# Designing a minibinder for a cupin domain

A surface made of β-strands poses a mixed chemical problem. Nonpolar side chains lie beside charged ones and exposed backbone groups, so a binder must cover the former without leaving the latter short of partners. Our target is a cupin domain-containing protein from Alphaproteobacteria, and our binder has 67 residues.

Target sequence: MIDGESRTSGIVLHKGPEGQSETGIWICTPGYWNCHVTRDEFCHFLTGRCTYTHERGDVIEIAPDTAAFFPQGWKGTCRVHETIRKIYMIR

Starting binder: DNKVIVVRLLGVNSKEVEKDPRMIRLYHHLFPVILRLAERDIEIKYVEMRKDGLYVYLEGDIIILIN

Every structure and binding outcome here comes from computation, not experiment. Each design adds mutations to the best binder so far, called the reference, and is compared with it. At first the reference is the starting binder, which meets the target through its first strand, a loop and a helix.

## The loop and helix against the target's strands

We begin with S14→R/L35→K. The binder's loop residue S14 rests on the target's L46, and its helix residue L35 on the target's F69. This variant is predicted to be a much stronger binder and becomes the reference. Both contacts survive, while R14 adds a hydrogen bond to the target's L46 backbone and a salt bridge to its D65, and K35 forms a salt bridge to its D40. Long, positive side chains plausibly suit nonpolar patches bordered by acids, though neither mutation can be credited alone.

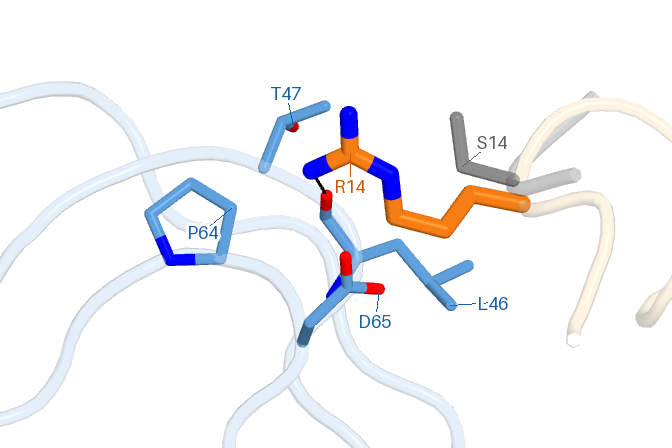
S14→R near the target's L46, T47, P64 and D65, with the old side chain gray, the new one orange and target residues blue. Each close-up shows one of several predicted models, with close polar atoms joined by dashes; the description keeps to bonds found in a majority of the models.

Y27→D replaces a helix tyrosine that lies against the target's F42, H44 and I87 and hydrogen-bonds to H44. Predicted affinity declines sharply. Aspartate keeps the hydrogen bond and reaches the target's M89 but loses I87, as do the binder's V17 and E18. A small, charged group is probably poor cover for this largely nonpolar patch.

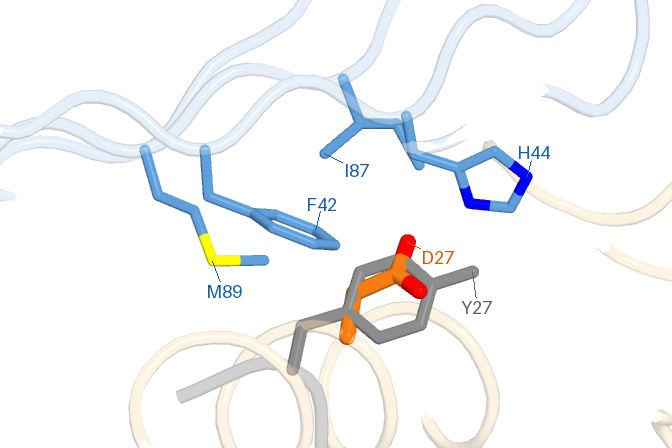
Y27→D beside the target's F42, H44, I87 and M89.

In R14→G/E18→S/Y27→F/F31→I, R14 and Y27 start with the contacts just described. The binder's E18 lies on the target's I25 and I87 and pairs with its R85, while F31 spans the target's D40, E41, F42, F69, M89 and R91. If you make these mutations, predicted binding goes far down. Both loop salt bridges vanish, F27 loses the target's H44 and I87, and I31 keeps only F42, M89 and R91. Any of these losses could contribute.

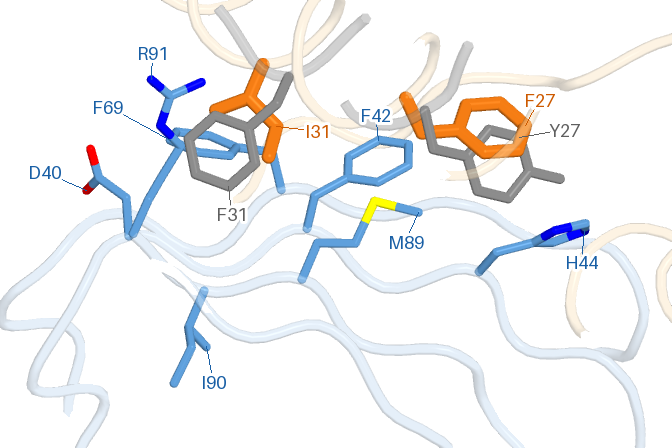
F31→I and Y27→F near the target's F42, H44, F69, M89 and R91.

## The binder's loop and its neighbors

R14→Y exchanges the arginine that holds the target's L46 and D65 for an aromatic ring. The binder is expected to bind about as tightly as the reference, which stays in place. Tyrosine settles on the target's L46 and T47, and the binder's R8 takes up a salt bridge with D65, perhaps compensating.

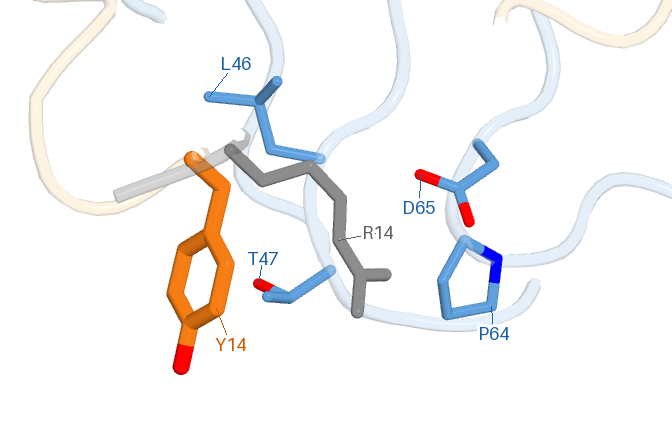
R14→Y near the target's L46, T47 and D65.

R8→H/R14→W/V17→A/K35→W alters the same arginine, along with R8, which only grazes the target's D65, V17, which lies on its L46 and I87, and K35, which meets its D40 and F69. The modelled interaction suffers greatly. H8 remains peripheral, W14 moves to the target's H44, A17 scarcely reaches I87, and W35 lies on F69 and P71. Losing the salt bridges to both aspartates along with loop packing is a plausible cause.

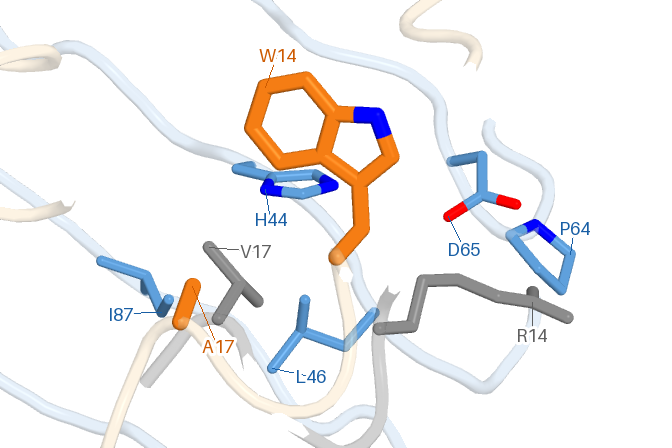
R14→W and V17→A near the target's H44, L46, D65 and I87.

I34→V shortens a helix residue that touches the target's F42 and F69. Neither the variant nor the reference is predicted to be the better binder. Valine retains only F69, so the isoleucine's contact with F42 seems to add little.

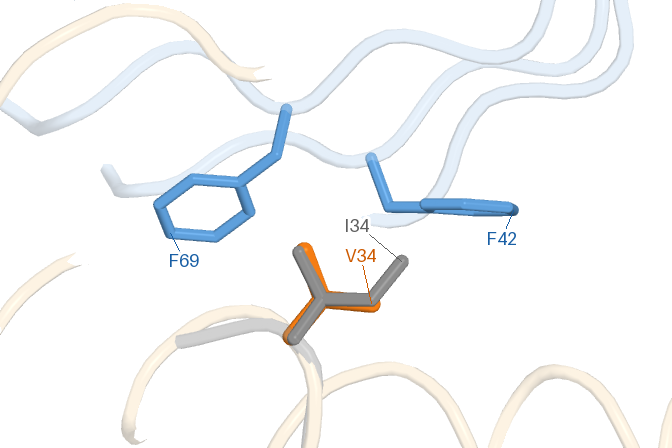
I34→V beside the target's F42 and F69.

R14→V puts a short, branched group in place of the arginine spanning the target's L46 and D65. The variant is computed to be an equivalent binder. Valine still touches L46 and makes a backbone hydrogen bond with the target's R85. The salt bridge from position 14 is apparently dispensable.

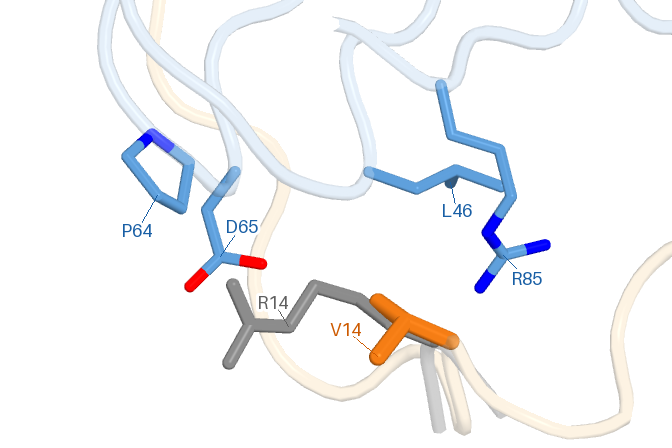
R14→V near the target's L46, D65 and R85.

N2→G/L9→M/R14→P/E18→T changes the barely engaged N2, both charged loop contacts, and L9, a strand residue that sits on the target's H44 and A67 and bonds to its D65 backbone. Predicted affinity holds steady, and the reference stays. M9 reproduces the leucine's contacts, P14 has a backbone hydrogen bond with the target's R85, and T18 covers its I25 and I87. Preserved packing may be why the loop can spare both salt bridges.

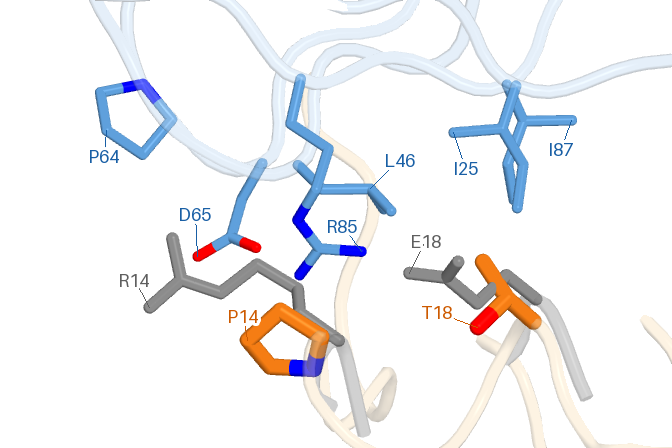
E18→T and R14→P near the target's I25, L46, D65, R85 and I87.

V12→I enlarges a loop residue resting on the target's H44. With this mutation, predicted binding stays put. Isoleucine touches the same histidine, and its extra carbon finds no new partner.

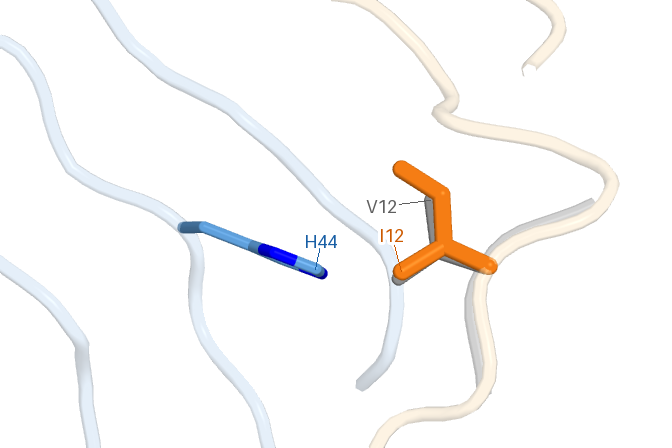
V12→I beside the target's H44.

D1→W/R14→Y/E18→M/F31→L combines a terminal residue that skims the target's P71 with the two charged loop residues and the broadly engaged F31. This binder is expected to bind less tightly. W1 remains marginal, Y14 and M18 meet the target's I25, and L31 keeps its F42, F69 and M89 but loses D40, E41 and R91. The reduced coverage at position 31 is a reasonable suspect, though it is not isolated here.

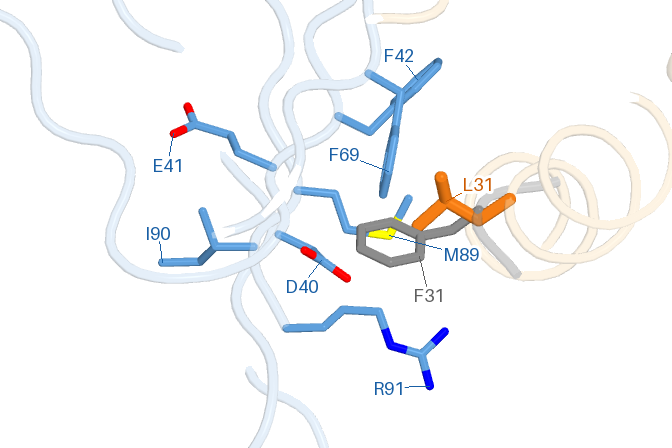
F31→L near the target's D40, E41, F42, F69, M89 and R91.

R14→F sets a plain phenyl ring where arginine meets the target's L46 and D65. The predicted interaction suffers. Phenylalanine lies on the target's L46 and T47, just as the tolerated tyrosine does, so its own contacts do not explain the difference. The accompanying loss of packing by the binder's V17 and E18 may matter.

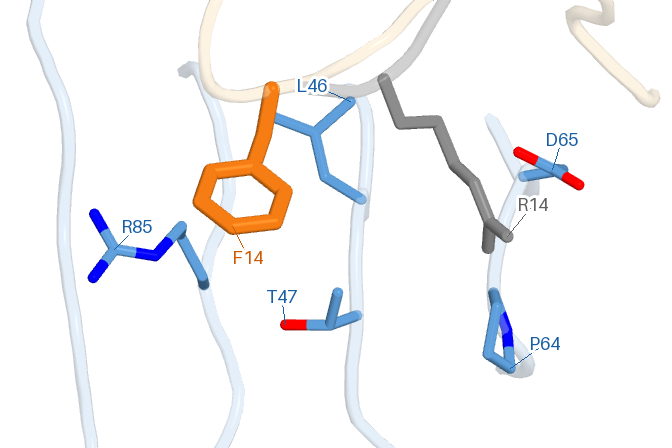
R14→F near the target's L46, T47 and D65.

## The helix face and the paired strand

L30→Y replaces a helix leucine that leans on the target's F42. Of the two, the reference is predicted to be by far the better binder. Tyrosine still touches F42, but the binder's loop contacts rearrange. The larger ring may disturb how the binder sits, although the contacts give no clear cause.

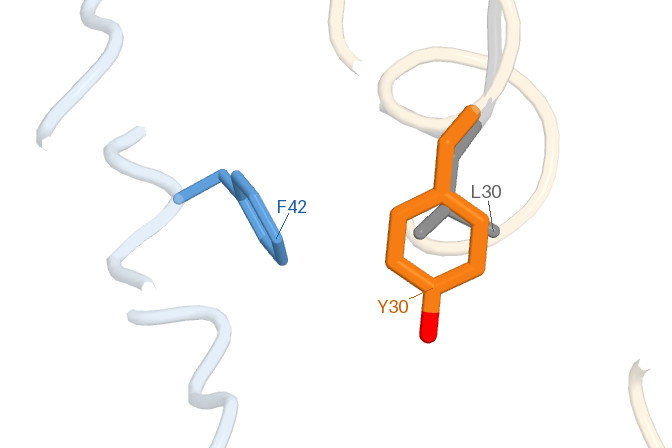
L30→Y beside the target's F42.

L9→H changes the strand leucine that covers the target's H44 and A67 and bonds to its D65 backbone. The variant is modelled as a much weaker binder. Histidine hardly meets the target, the binder's L10 takes over the H44 and D65 contacts, and R14 loses its salt bridge and hydrogen bond. A polar ring seems ill suited here, and the strand appears to slip.

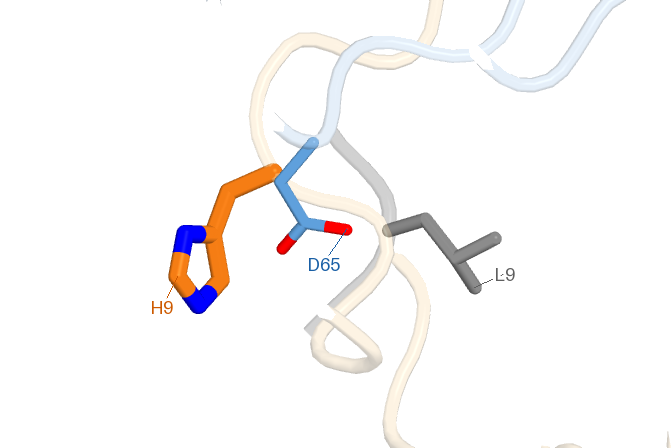
L9→H near the target's D65, with the old binder laid onto the new pose.

H28→S shrinks a helix residue that touches the target's M89 and makes a backbone hydrogen bond with its R91. Predicted affinity improves, and this design becomes the reference. Serine keeps both interactions, while the binder's E18 gains the target's L46. The ring is evidently unnecessary, but the contacts do little to explain the gain.

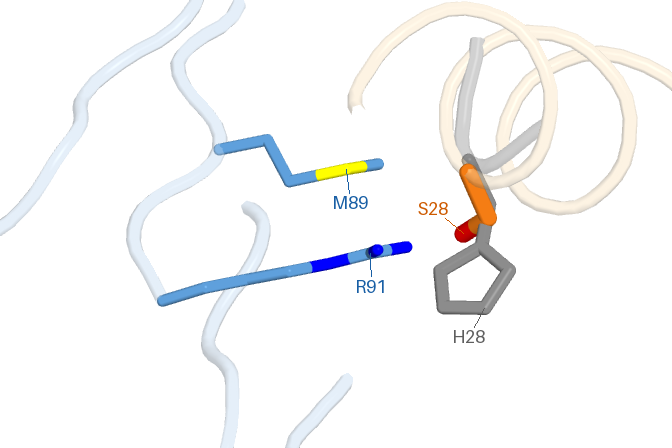
H28→S beside the target's M89 and R91.

D1→S/K3→G/R8→P/I34→M alters three residues that only brush the target, together with I34, which sits on its F42 and F69. If you make these mutations, predicted binding goes up, giving a new reference. M34 extends to the target's A67 and A68, while the binder's S1 and N2 hydrogen-bond to the target's D58. G3 and P8 remain peripheral. Flexible methionine may fill the space better, and removing D1 may ease the approach to an acid, but these effects cannot be separated.

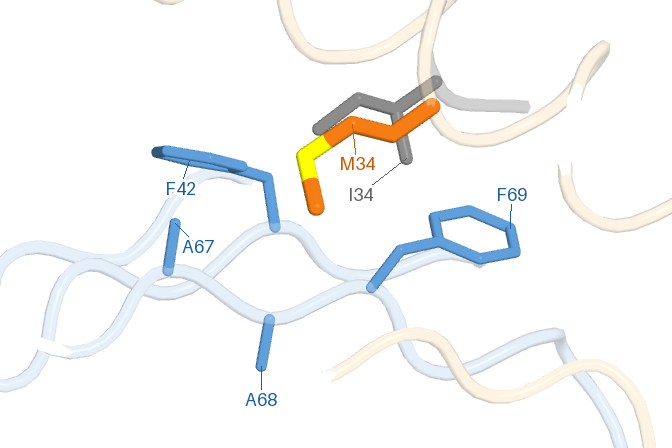
I34→M beside the target's F42, A67, A68 and F69.

N2→M/I24→V/Y27→G/F31→M replaces N2, now on the target's H54 and D58, I24, on its H14, and the two helix aromatics around its F42. This binder is expected to bind far less tightly. M2 loses the hydrogen bond, V24 shifts to the target's L13, and G27 makes almost no contact, while M31 keeps most of its partners. The missing tyrosine is a likely contributor, given the result of Y27→D.

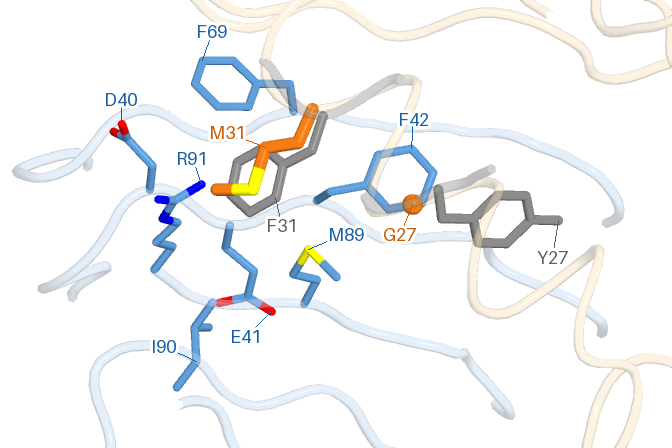
F31→M and Y27→G near the target's D40, F42, F69, M89 and R91.

F31→W enlarges the ring that lies among the target's D40, E41, F42, F69, M89, I90 and R91. The computed interaction suffers. Tryptophan loses E41 and I90, and the binder's A38 leaves F69, suggesting that the indole is too bulky to seat as well.

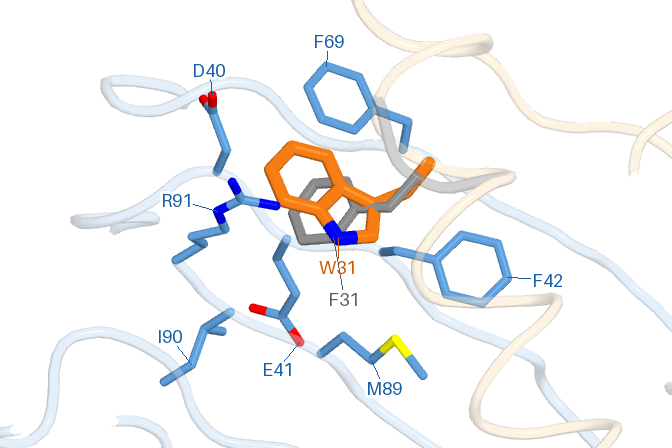
F31→W among the target's D40, E41, F42, F69, M89, I90 and R91.

In I5→V/V7→A/I24→L/I62→D, the binder's I5 and V7 pair through their backbones with the target's F69 and A67. Its I24 touches the target's H14, and its own I62 has no lasting contact. Neither variant nor reference is predicted to bind better, so the reference stays. L24 moves to the target's I87, and the binder's D62 stays clear. The strand's hydrogen bonds persist, probably because backbone pairing asks little of these side chains.

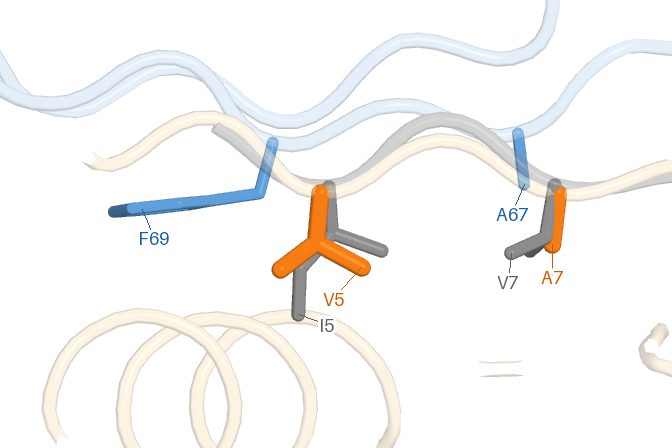
I5→V and V7→A along the target's A67 and F69.

L9→A trims the leucine over the target's H44 and A67. The variant is predicted to be a weaker binder. Alanine keeps the backbone bond to the target's D65 and touches H44 and T66, but no longer A67. Side-chain bulk therefore seems to count at this strand position.

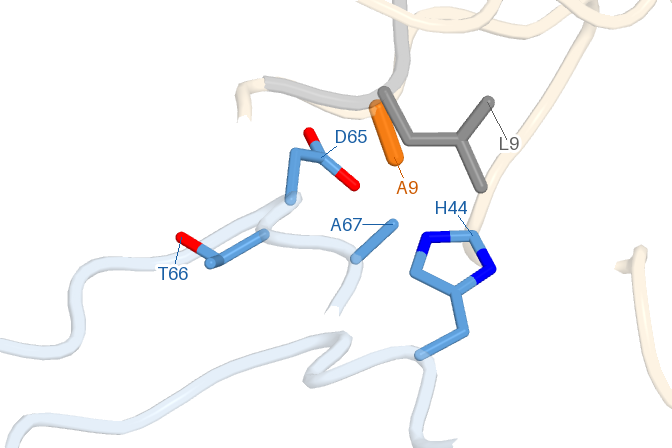
L9→A near the target's H44, D65, T66 and A67.

## What the target wants

The best design carries D1→S/K3→G/R8→P/S14→R/H28→S/I34→M/L35→K. It has a confidently modelled interface and is predicted to bind far better than the starting binder.

Final binder: SNGVIVVPLLGVNRKEVEKDPRMIRLYSHLFPVMKRLAERDIEIKYVEMRKDGLYVYLEGDIIILIN

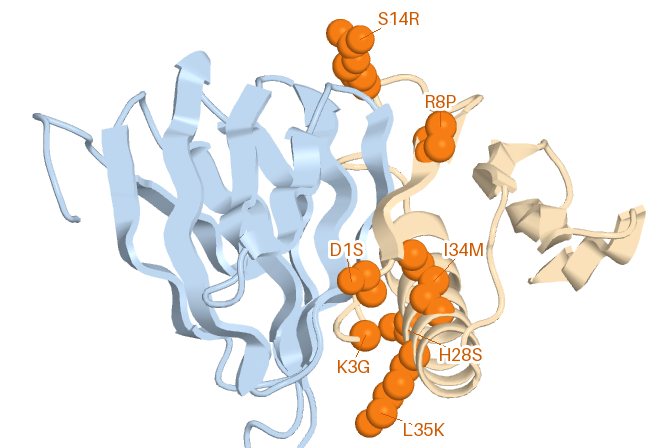
The whole final complex, with the target pale blue, the binder pale orange and side chains that differ from the start as orange spheres.

The predictions favor a binder strand paired through positions 5, 7 and 9 with the target's F69, A67 and D65. Smaller side chains are tolerated at 5 and 7, but position 9 prefers a sizeable nonpolar one, leucine or perhaps methionine, over histidine or alanine.

On the helix, they favor Y27, L30 and F31 gathered around the target's F42, with the tyrosine also reaching its H44 and I87. Avoid aspartate at 27 and larger rings at 30 or 31. Designs that shrink 27 or 31 alongside other mutations also fare poorly. Serine is preferred to histidine at 28, while M34 and K35, the latter paired with the target's D40, each arrive as part of a favorable combination.

The binder's loop is more forgiving. Arginine, tyrosine and valine score alike at 14, though phenylalanine does worse, and the loop's salt bridges appear optional. Overall, the predictions favor close-fitting nonpolar cover over the target's strands, with polar partners at the rim.